# Tuning a nanobody against a DUF5655 domain-containing protein

The target is a DUF5655 domain-containing protein from unclassified Chloroflexota.

Target sequence: MSVGLFNDKTNPPSEAQVLEAVGPKVHLWKQLLQVLRSQYRVIEDFKYLYGKRYGWALRFRVKSQLLVSLFPTQGGFVAQVNLGPEDIEQALALNPSDNIQKAIERANPYPEGRWLFISIETEEDLRDVQRLVEMRARSKRLV

Starting nanobody, numbered sequentially along the chain: EVQLVESGGGVVQPGGSLRLSCVASRISFDDYAMAWYRQTPGNQRDWLATIAGYGETEYADSVKGRFTVSRDNAKNTVYLQMNSLRPEDTALYYCRDDVDEYWGQGTLVTVSS

The two are predicted to dock like this:
Amino acid sequence: MSVGLFNDKTNPPSEAQVLEAVGPKVHLWKQLLQVLRSQYRVIEDFKYLYGKRYGWALRFRVKSQLLVSLFPTQGGFVAQVNLGPEDIEQALALNPSDNIQKAIERANPYPEGRWLFISIETEEDLRDVQRLVEMRARSKRLV
Amino acid sequence: EVQLVESGGGVVQPGGSLRLSCVASRISFDDYAMAWYRQTPGNQRDWLATIAGYGETEYADSVKGRFTVSRDNAKNTVYLQMNSLRPEDTALYYCRDDVDEYWGQGTLVTVSS
Repeated sequence: MSVGLFNDKTNPPSEAQVLEAVGPKVHLWKQLLQVLRSQYRVIEDFKYLYGKRYGWALRFRVKSQLLVSLFPTQGGFVAQVNLGPEDIEQALALNPSDNIQKAIERANPYPEGRWLFISIETEEDLRDVQRLVEMRARSKRLV
Repeated sequence: EVQLVESGGGVVQPGGSLRLSCVASRISFDDYAMAWYRQTPGNQRDWLATIAGYGETEYADSVKGRFTVSRDNAKNTVYLQMNSLRPEDTALYYCRDDVDEYWGQGTLVTVSS
């Protein structure tokens, strides 16, 4: 089972296929894209990330550093936000939704932090992910 | 632009061990998956192992149990520990940034008596 729906390196999805896959969550997808594009000086590309267990994702970078990656799934999407250990502590202190808290608990804790994979299911999830992206942006001095 | 520099290749007898290193010139190295490949003359590069930024690993069946990939994110370095080497492991070994698809120049491993 892969994080994203499109896990074949040789078959990148079209934009239409991505939107169809996101499906009922397309409003949240577009809302997040608009926020990312308006608040940060992003460069976007669609890349096959990390192998077949992850797949194709829309990647947002600022100053050549990863800000967030969005993996289309069947009927939604997953946001990848990488956070250092101090940011993880701060994220938990904000009393995030159960979905965010479970994503943090699932992630392997390394000295350098965690790769968080968050299925965005609700407007509250979207707001929480936006806060995590901002934490990363500040910690990496991208703003 | 990313530069990847492999080292640690050499000549070793069958059953021996070698440790390869790959140093990357990259900001936020811990956000990238890195991979090892090898190539014999006249053949395509064969994938051997991948390591995600925080240490999740995957191996080709041909090397599972004998090779171990690891990384030191503070040093921007990925390693390949090769044990129980066989003559068929003789190849040019490459590290690769599997996200942005950059390759190193390779380091030669020769396994012969």

Every structure and every claim about binding here comes from computer prediction, not measurement.

## Step 1: R96E

With R96E in the binder's CDR3, predicted affinity is about the same. Arginine sits near the like charge of target K9, and glutamate removes that repulsion but hardly reaches the lysine. Binder E56 also loses its salt bridge to target R53, which may cancel any benefit. The starting design remains the template, the best design so far.

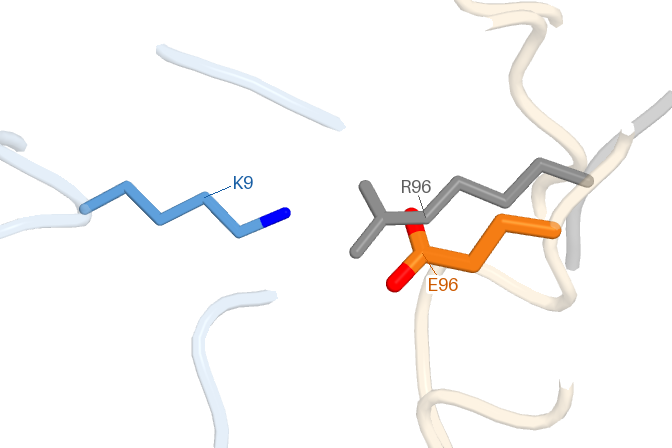
R96E beside target K9, with the old side chain gray, the new one orange and target residues blue. Each close-up shows one of several predicted models, with close polar atoms joined by dashes; the text follows the consensus of the predictions, so the two can differ.

## Step 2: S28N

S28N, in CDR1, makes predicted binding weaker. Serine hydrogen-bonds to target Q65. Asparagine can also form hydrogen bonds, but the variant cannot be placed reliably on the target, so its contacts are unknown. The template keeps serine.

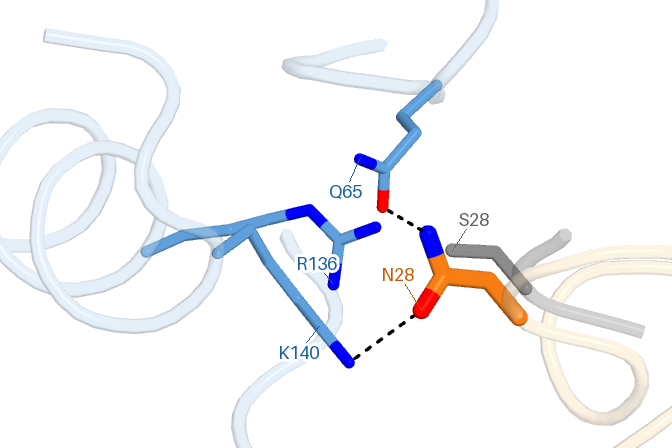
S28N with target Q65, R136 and K140.

## Step 3: S28Q

Computed binding goes down with S28Q. The longer amide also leaves the binder's placement uncertain, with no dependable replacement for serine's bond to target Q65. This CDR1 position may suit small residues, and serine stays.

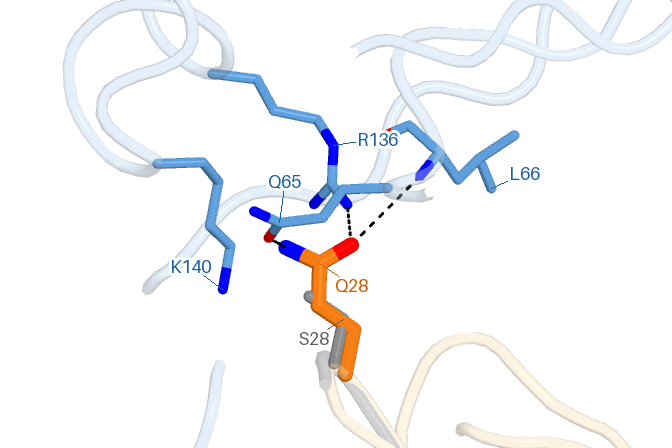
S28Q with target Q65, L66, R136 and K140.

## Step 4: D30F

D30F in CDR1 raises predicted affinity. Aspartate contributes only a backbone hydrogen bond to target W115. Phenylalanine preserves it and lays its ring against target Y110, E112, G113, R114 and W115. Aromatic rings and the aliphatic parts of charged side chains offer nonpolar surface, which probably suits phenylalanine better than a small carboxylate. D30F enters the template.

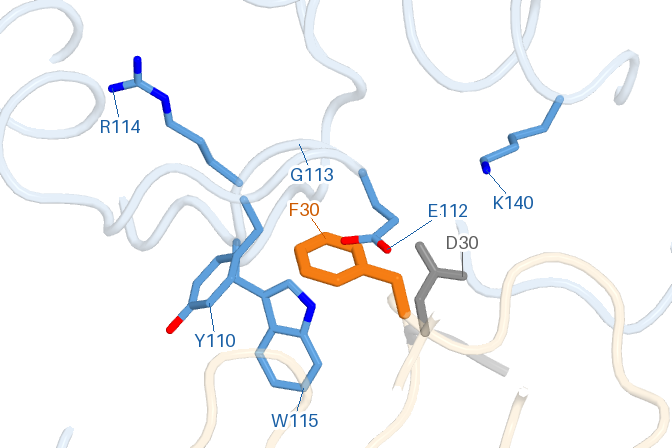
D30F with target Y110, E112, G113, R114, W115 and K140.

## Step 5: D31G/A33G/E56R

D31G/A33G/E56R is far inferior by the score. In the template's CDR1, D31 hydrogen-bonds to target N82 and forms salt bridges with R136 and K140, while A33 rests on target Y50. In CDR2, E56 pairs with target R53. The glycines remove side chains, and arginine puts a positive charge where a negative one was paired. No trustworthy complex emerges, and the loss cannot be assigned to one substitution. All three are dropped.

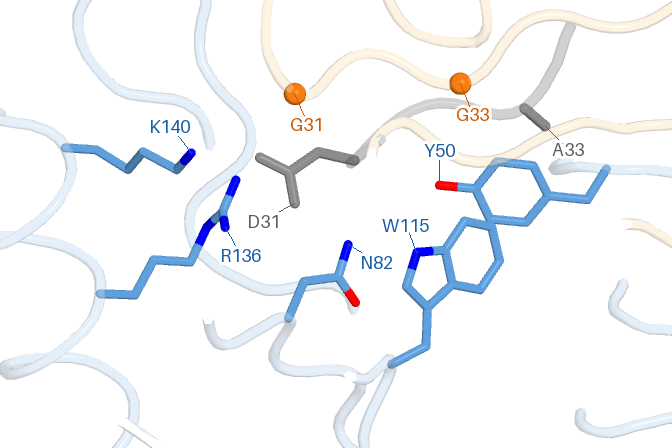
D31G and A33G with target Y50, N82, W115, R136 and K140.

## Step 6: A33V

A33V leaves computed binding essentially level. Valine keeps this CDR1 position's contact with target Y50 and also reaches W115, but binder Y32 loses a hydrogen bond to the backbone of target L66. The extra bulk seems tolerated without a net gain, so the template retains alanine.

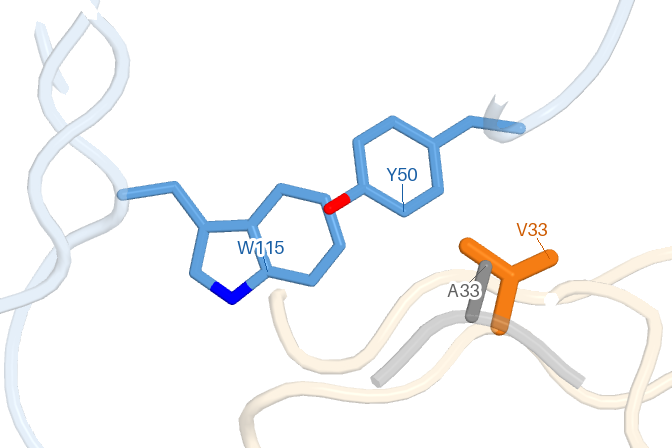
A33V with target Y50 and W115.

## Step 7: A52I

Predicted binding is stronger with A52I in CDR2. Alanine touches only target W115, whereas isoleucine spans W115 and Y50. A larger aliphatic group plausibly fills the space between the two aromatic side chains. A52I joins D30F in the template.

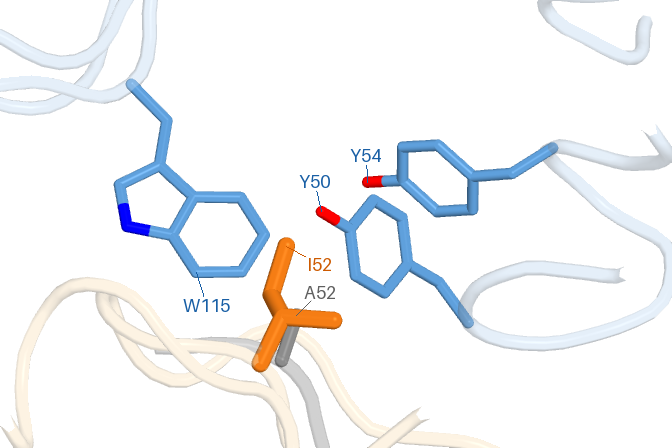
A52I with target Y50, Y54 and W115.

## Step 8: D31P/Y54T/E58W

Predicted affinity falls sharply with D31P/Y54T/E58W. Proline removes the CDR1 carboxylate that engages target N82, R136 and K140. In CDR2, threonine replaces a ring lying against target N108, Y110 and W115, and tryptophan cannot reproduce the salt bridge to target K52. The lost charge pairs are plausible causes, but the modelled binding mode is unreliable and no substitution is isolated. The template stands.

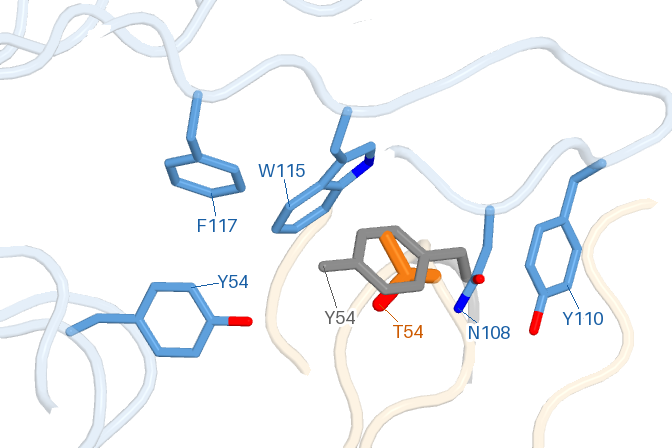
Y54T, overlaid on the template's pose, with target Y54, N108, Y110, W115 and F117.

## Step 9: F30I

F30I makes predicted binding weaker. Isoleucine keeps the CDR1 backbone bond to target W115, but of the patch that phenylalanine covers, it rests only against E112. Being hydrophobic is apparently not enough here, and the ring's breadth and reach seem to matter. F30 stays.

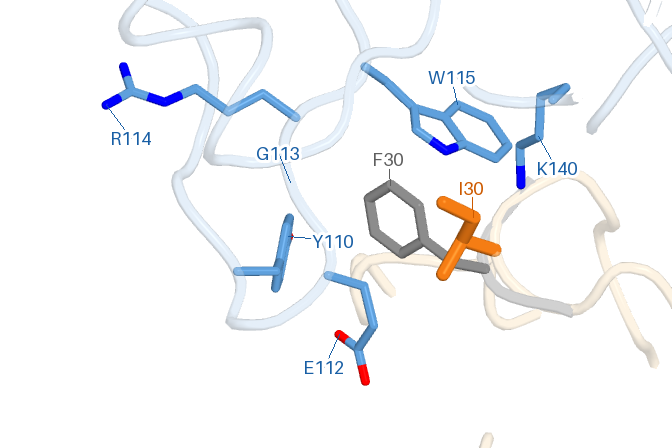
F30I with target Y110, E112, G113, R114, W115 and K140.

## Step 10: S28G

With S28G, predicted affinity scarcely changes. Glycine gives up the hydrogen bond to target Q65 and makes no lasting contact of its own. That bond therefore looks dispensable, and the earlier amide results more likely reflect size or CDR1 conformation. The template is unchanged.

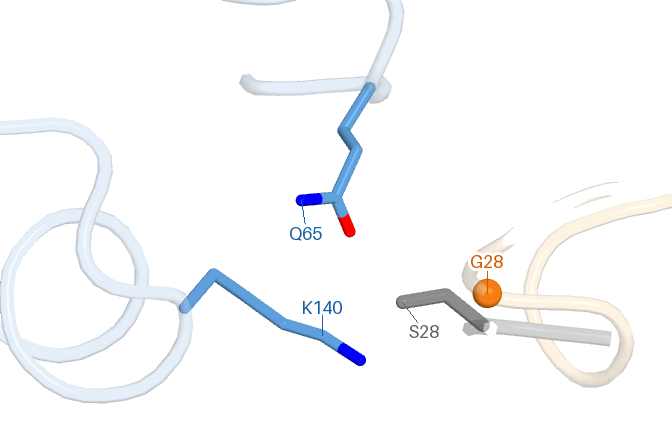
S28G with target Q65 and K140.

## Step 11: G53F

G53F in CDR2 is about equal to the template by the score. Glycine only grazes target Y110 and W115, while phenylalanine sits against both and E112. However, binder F30 loses its contact with target Y110, so the two rings may be competing for one surface. The substitution is not kept.

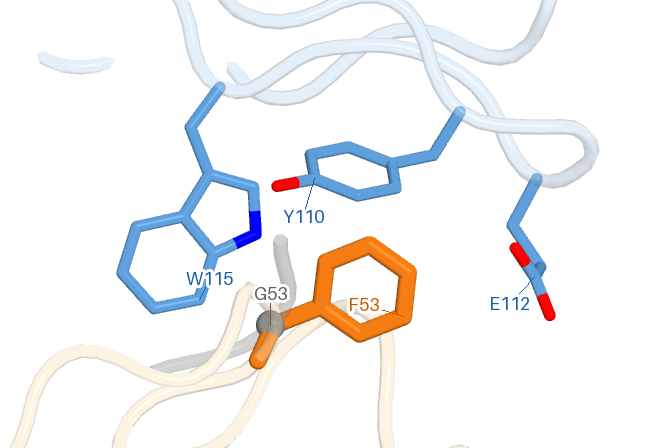
G53F with target Y110, E112 and W115.

## Step 12: F30Q

Computed binding goes down with F30Q. Glutamine merely brushes target W115 and K140, losing both the ring's broad contact and the backbone hydrogen bond. Together with aspartate and isoleucine, this points to an aromatic preference at this CDR1 position. The template keeps F30.

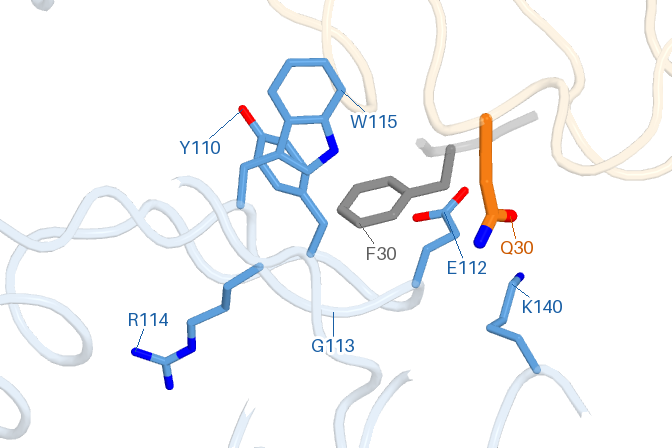
F30Q with target Y110, E112, G113, R114, W115 and K140.

## Step 13: Y54I

Predicted affinity rises with Y54I in the binder's CDR2. Isoleucine retains tyrosine's backbone hydrogen bond to target Y110 and its contacts with Y110 and W115, but loses N108. Binder T57 gains a backbone hydrogen bond to target R53, while binder D31 loses its salt bridge to K140. The compact side chain may let the loop settle better, though the contacts do not clearly explain the gain. Y54I is added to the template.

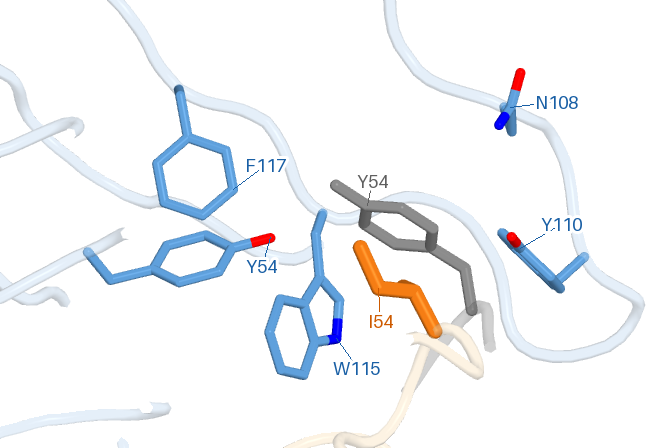
Binder substitution Y54I with target Y54, N108, Y110, W115 and F117.

## Step 14: G53F

On the template that now carries I54, G53F makes predicted binding much weaker. The CDR2 ring again meets target Y110, E112 and W115, where glycine only skims W115. Binder F30 trades target Y110 for N82 and L83, and binder S28 loses hydrogen bonds to target Q65 and K140. These shifts hardly account for so large a drop, but the contrast with step 11 shows that a substitution's effect can depend on its neighbors. The template keeps glycine.

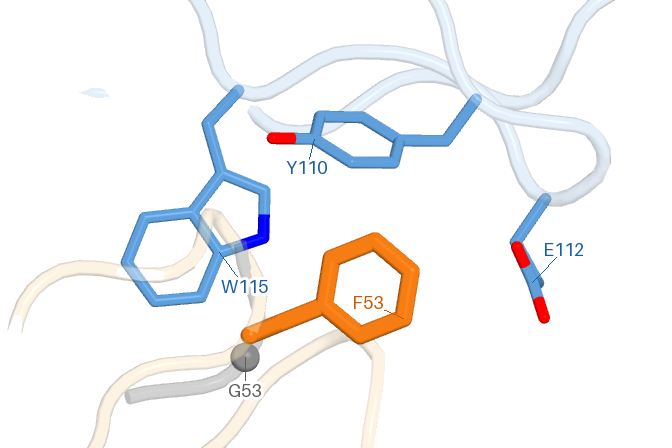
G53F with target Y110, E112 and W115.

## Step 15: F30K/I54M/D100Q

F30K/I54M/D100Q sends computed binding far down. Lysine replaces the CDR1 ring with a positive charge, and flexible methionine replaces the CDR2 isoleucine against target Y110 and W115. In CDR3, glutamine removes the charge that pairs with target R59 and R61, along with a repulsion from target D45. The complex is too uncertain to read, and any of the three could contribute. None is carried forward.

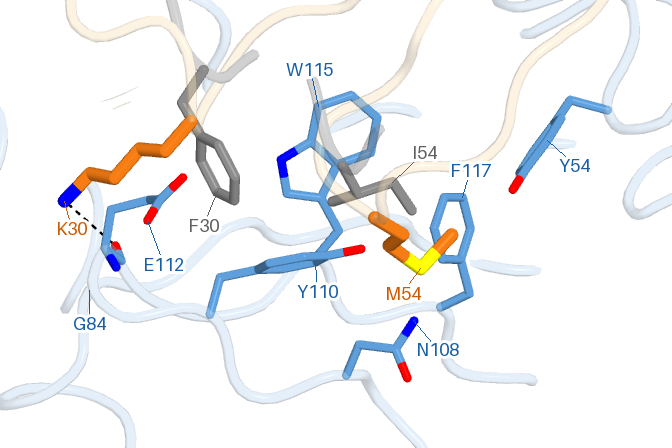
F30K and I54M with target Y54, G84, N108, Y110, E112, W115 and F117.

## Step 16: I52W

I52W in CDR2 lowers predicted affinity substantially. Tryptophan touches the same target residues as isoleucine, Y50, Y54 and W115, and adds a hydrogen bond to the Y50 backbone. Yet binder S28, F30 and E56 lose contacts with target K140, Y110 and Y54, respectively. Since isoleucine also outperforms alanine, the site probably wants intermediate bulk, with an indole large enough to disturb its surroundings. I52 stays.

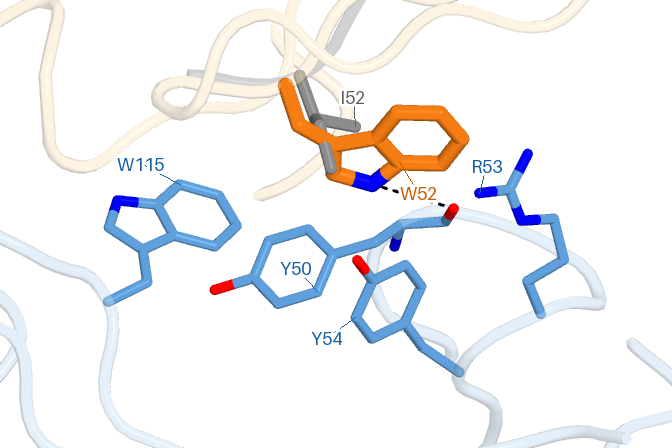
I52W with target Y50, R53, Y54 and W115.

## Step 17: I54L

I54L is inferior by the score. Leucine reproduces isoleucine's CDR2 contacts with target Y110 and W115, including the backbone bond. Binder T57 loses its bond to target R53, however, and binder S28 loses those to Q65 and K140, although D31 regains K140. Moving a branch point by one carbon may be enough to alter how the loop sits. The template retains I54.

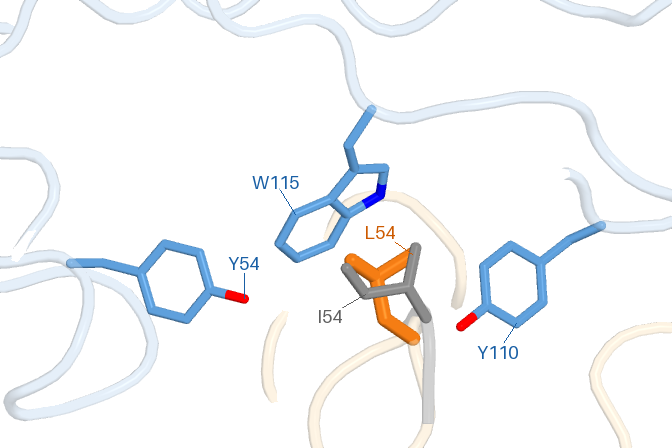
I54L with target Y54, Y110 and W115.

## Step 18: Y32M/G53F/D100E

Predicted binding is much stronger with Y32M/G53F/D100E. The binder shifts on the target, and F53 in CDR2 rests against target Y110, E112 and W115. In CDR1, Y32 lightly touches target S64, Q65, L66 and W115, whereas methionine grazes only W115. In CDR3, D100 pairs with target R59 and R61 near the repelling D45, whereas glutamate just brushes S64 and Q65. Binder E101 now makes those salt bridges, and it too lies near target D45.

G53F alone does badly on this same template, so one or both partners appear necessary, perhaps by allowing the shift that accommodates the ring. Their separate roles are unresolved. All three enter the template.

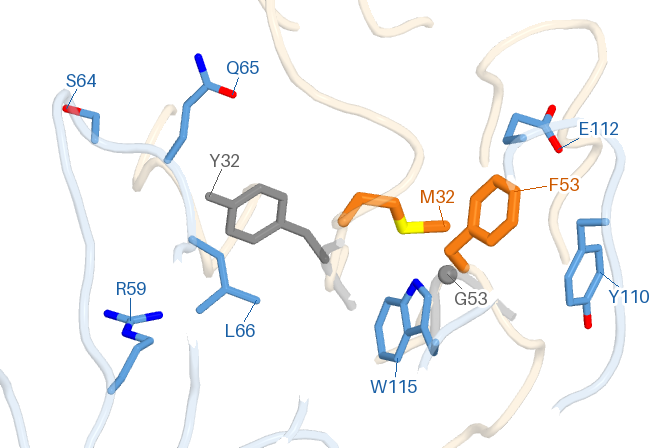
G53F and Y32M with target R59, S64, Q65, L66, Y110, E112 and W115.

## The resulting design

The best design overall carries D30F/Y32M/A52I/G53F/Y54I/D100E. Its predicted affinity is far above that of the starting nanobody, and its interface is modelled with confidence.

Final sequence: EVQLVESGGGVVQPGGSLRLSCVASRISFFDMAMAWYRQTPGNQRDWLATIIFIGETEYADSVKGRFTVSRDNAKNTVYLQMNSLRPEDTALYYCRDDVEEYWGQGTLVTVSS

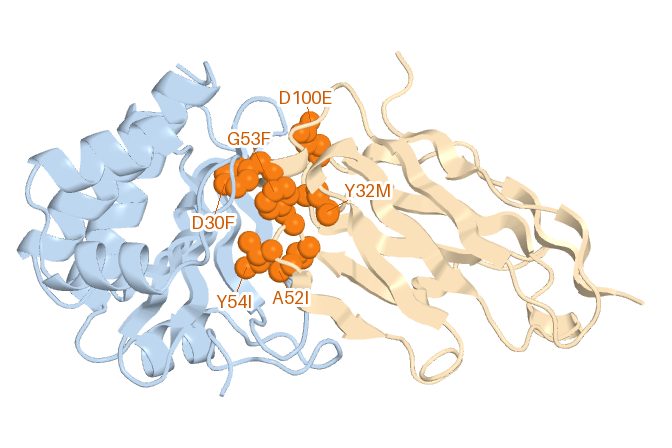
The whole final complex, with the target pale blue, the binder pale orange and side chains that differ from the start as orange spheres.

## What this target wants from a binder

The predictions favor a hydrophobic cluster around target W115, extending to Y50 and Y110. Binder position 30 does best with an aromatic ring, 52 with a medium-sized aliphatic side chain, and 54 with isoleucine over tyrosine or leucine. Positions 30 and 54 also anchor their loops through backbone hydrogen bonds. Phenylalanine at 53 is favored only alongside the Y32M/D100E pair.

Around this cluster, the models place acidic binder residues against basic target residues: D31 with R136 and K140, E56 with R53, and E101 with R59 and R61. These seem worth preserving, although none is tested by a single substitution.

The predictions disfavor amides at binder position 28, where serine or glycine serves, as well as aspartate, isoleucine or glutamine at 30 and tryptophan at 52. They also warn against adding bulk for its own sake, since a side chain can gain contacts while its neighbors lose theirs.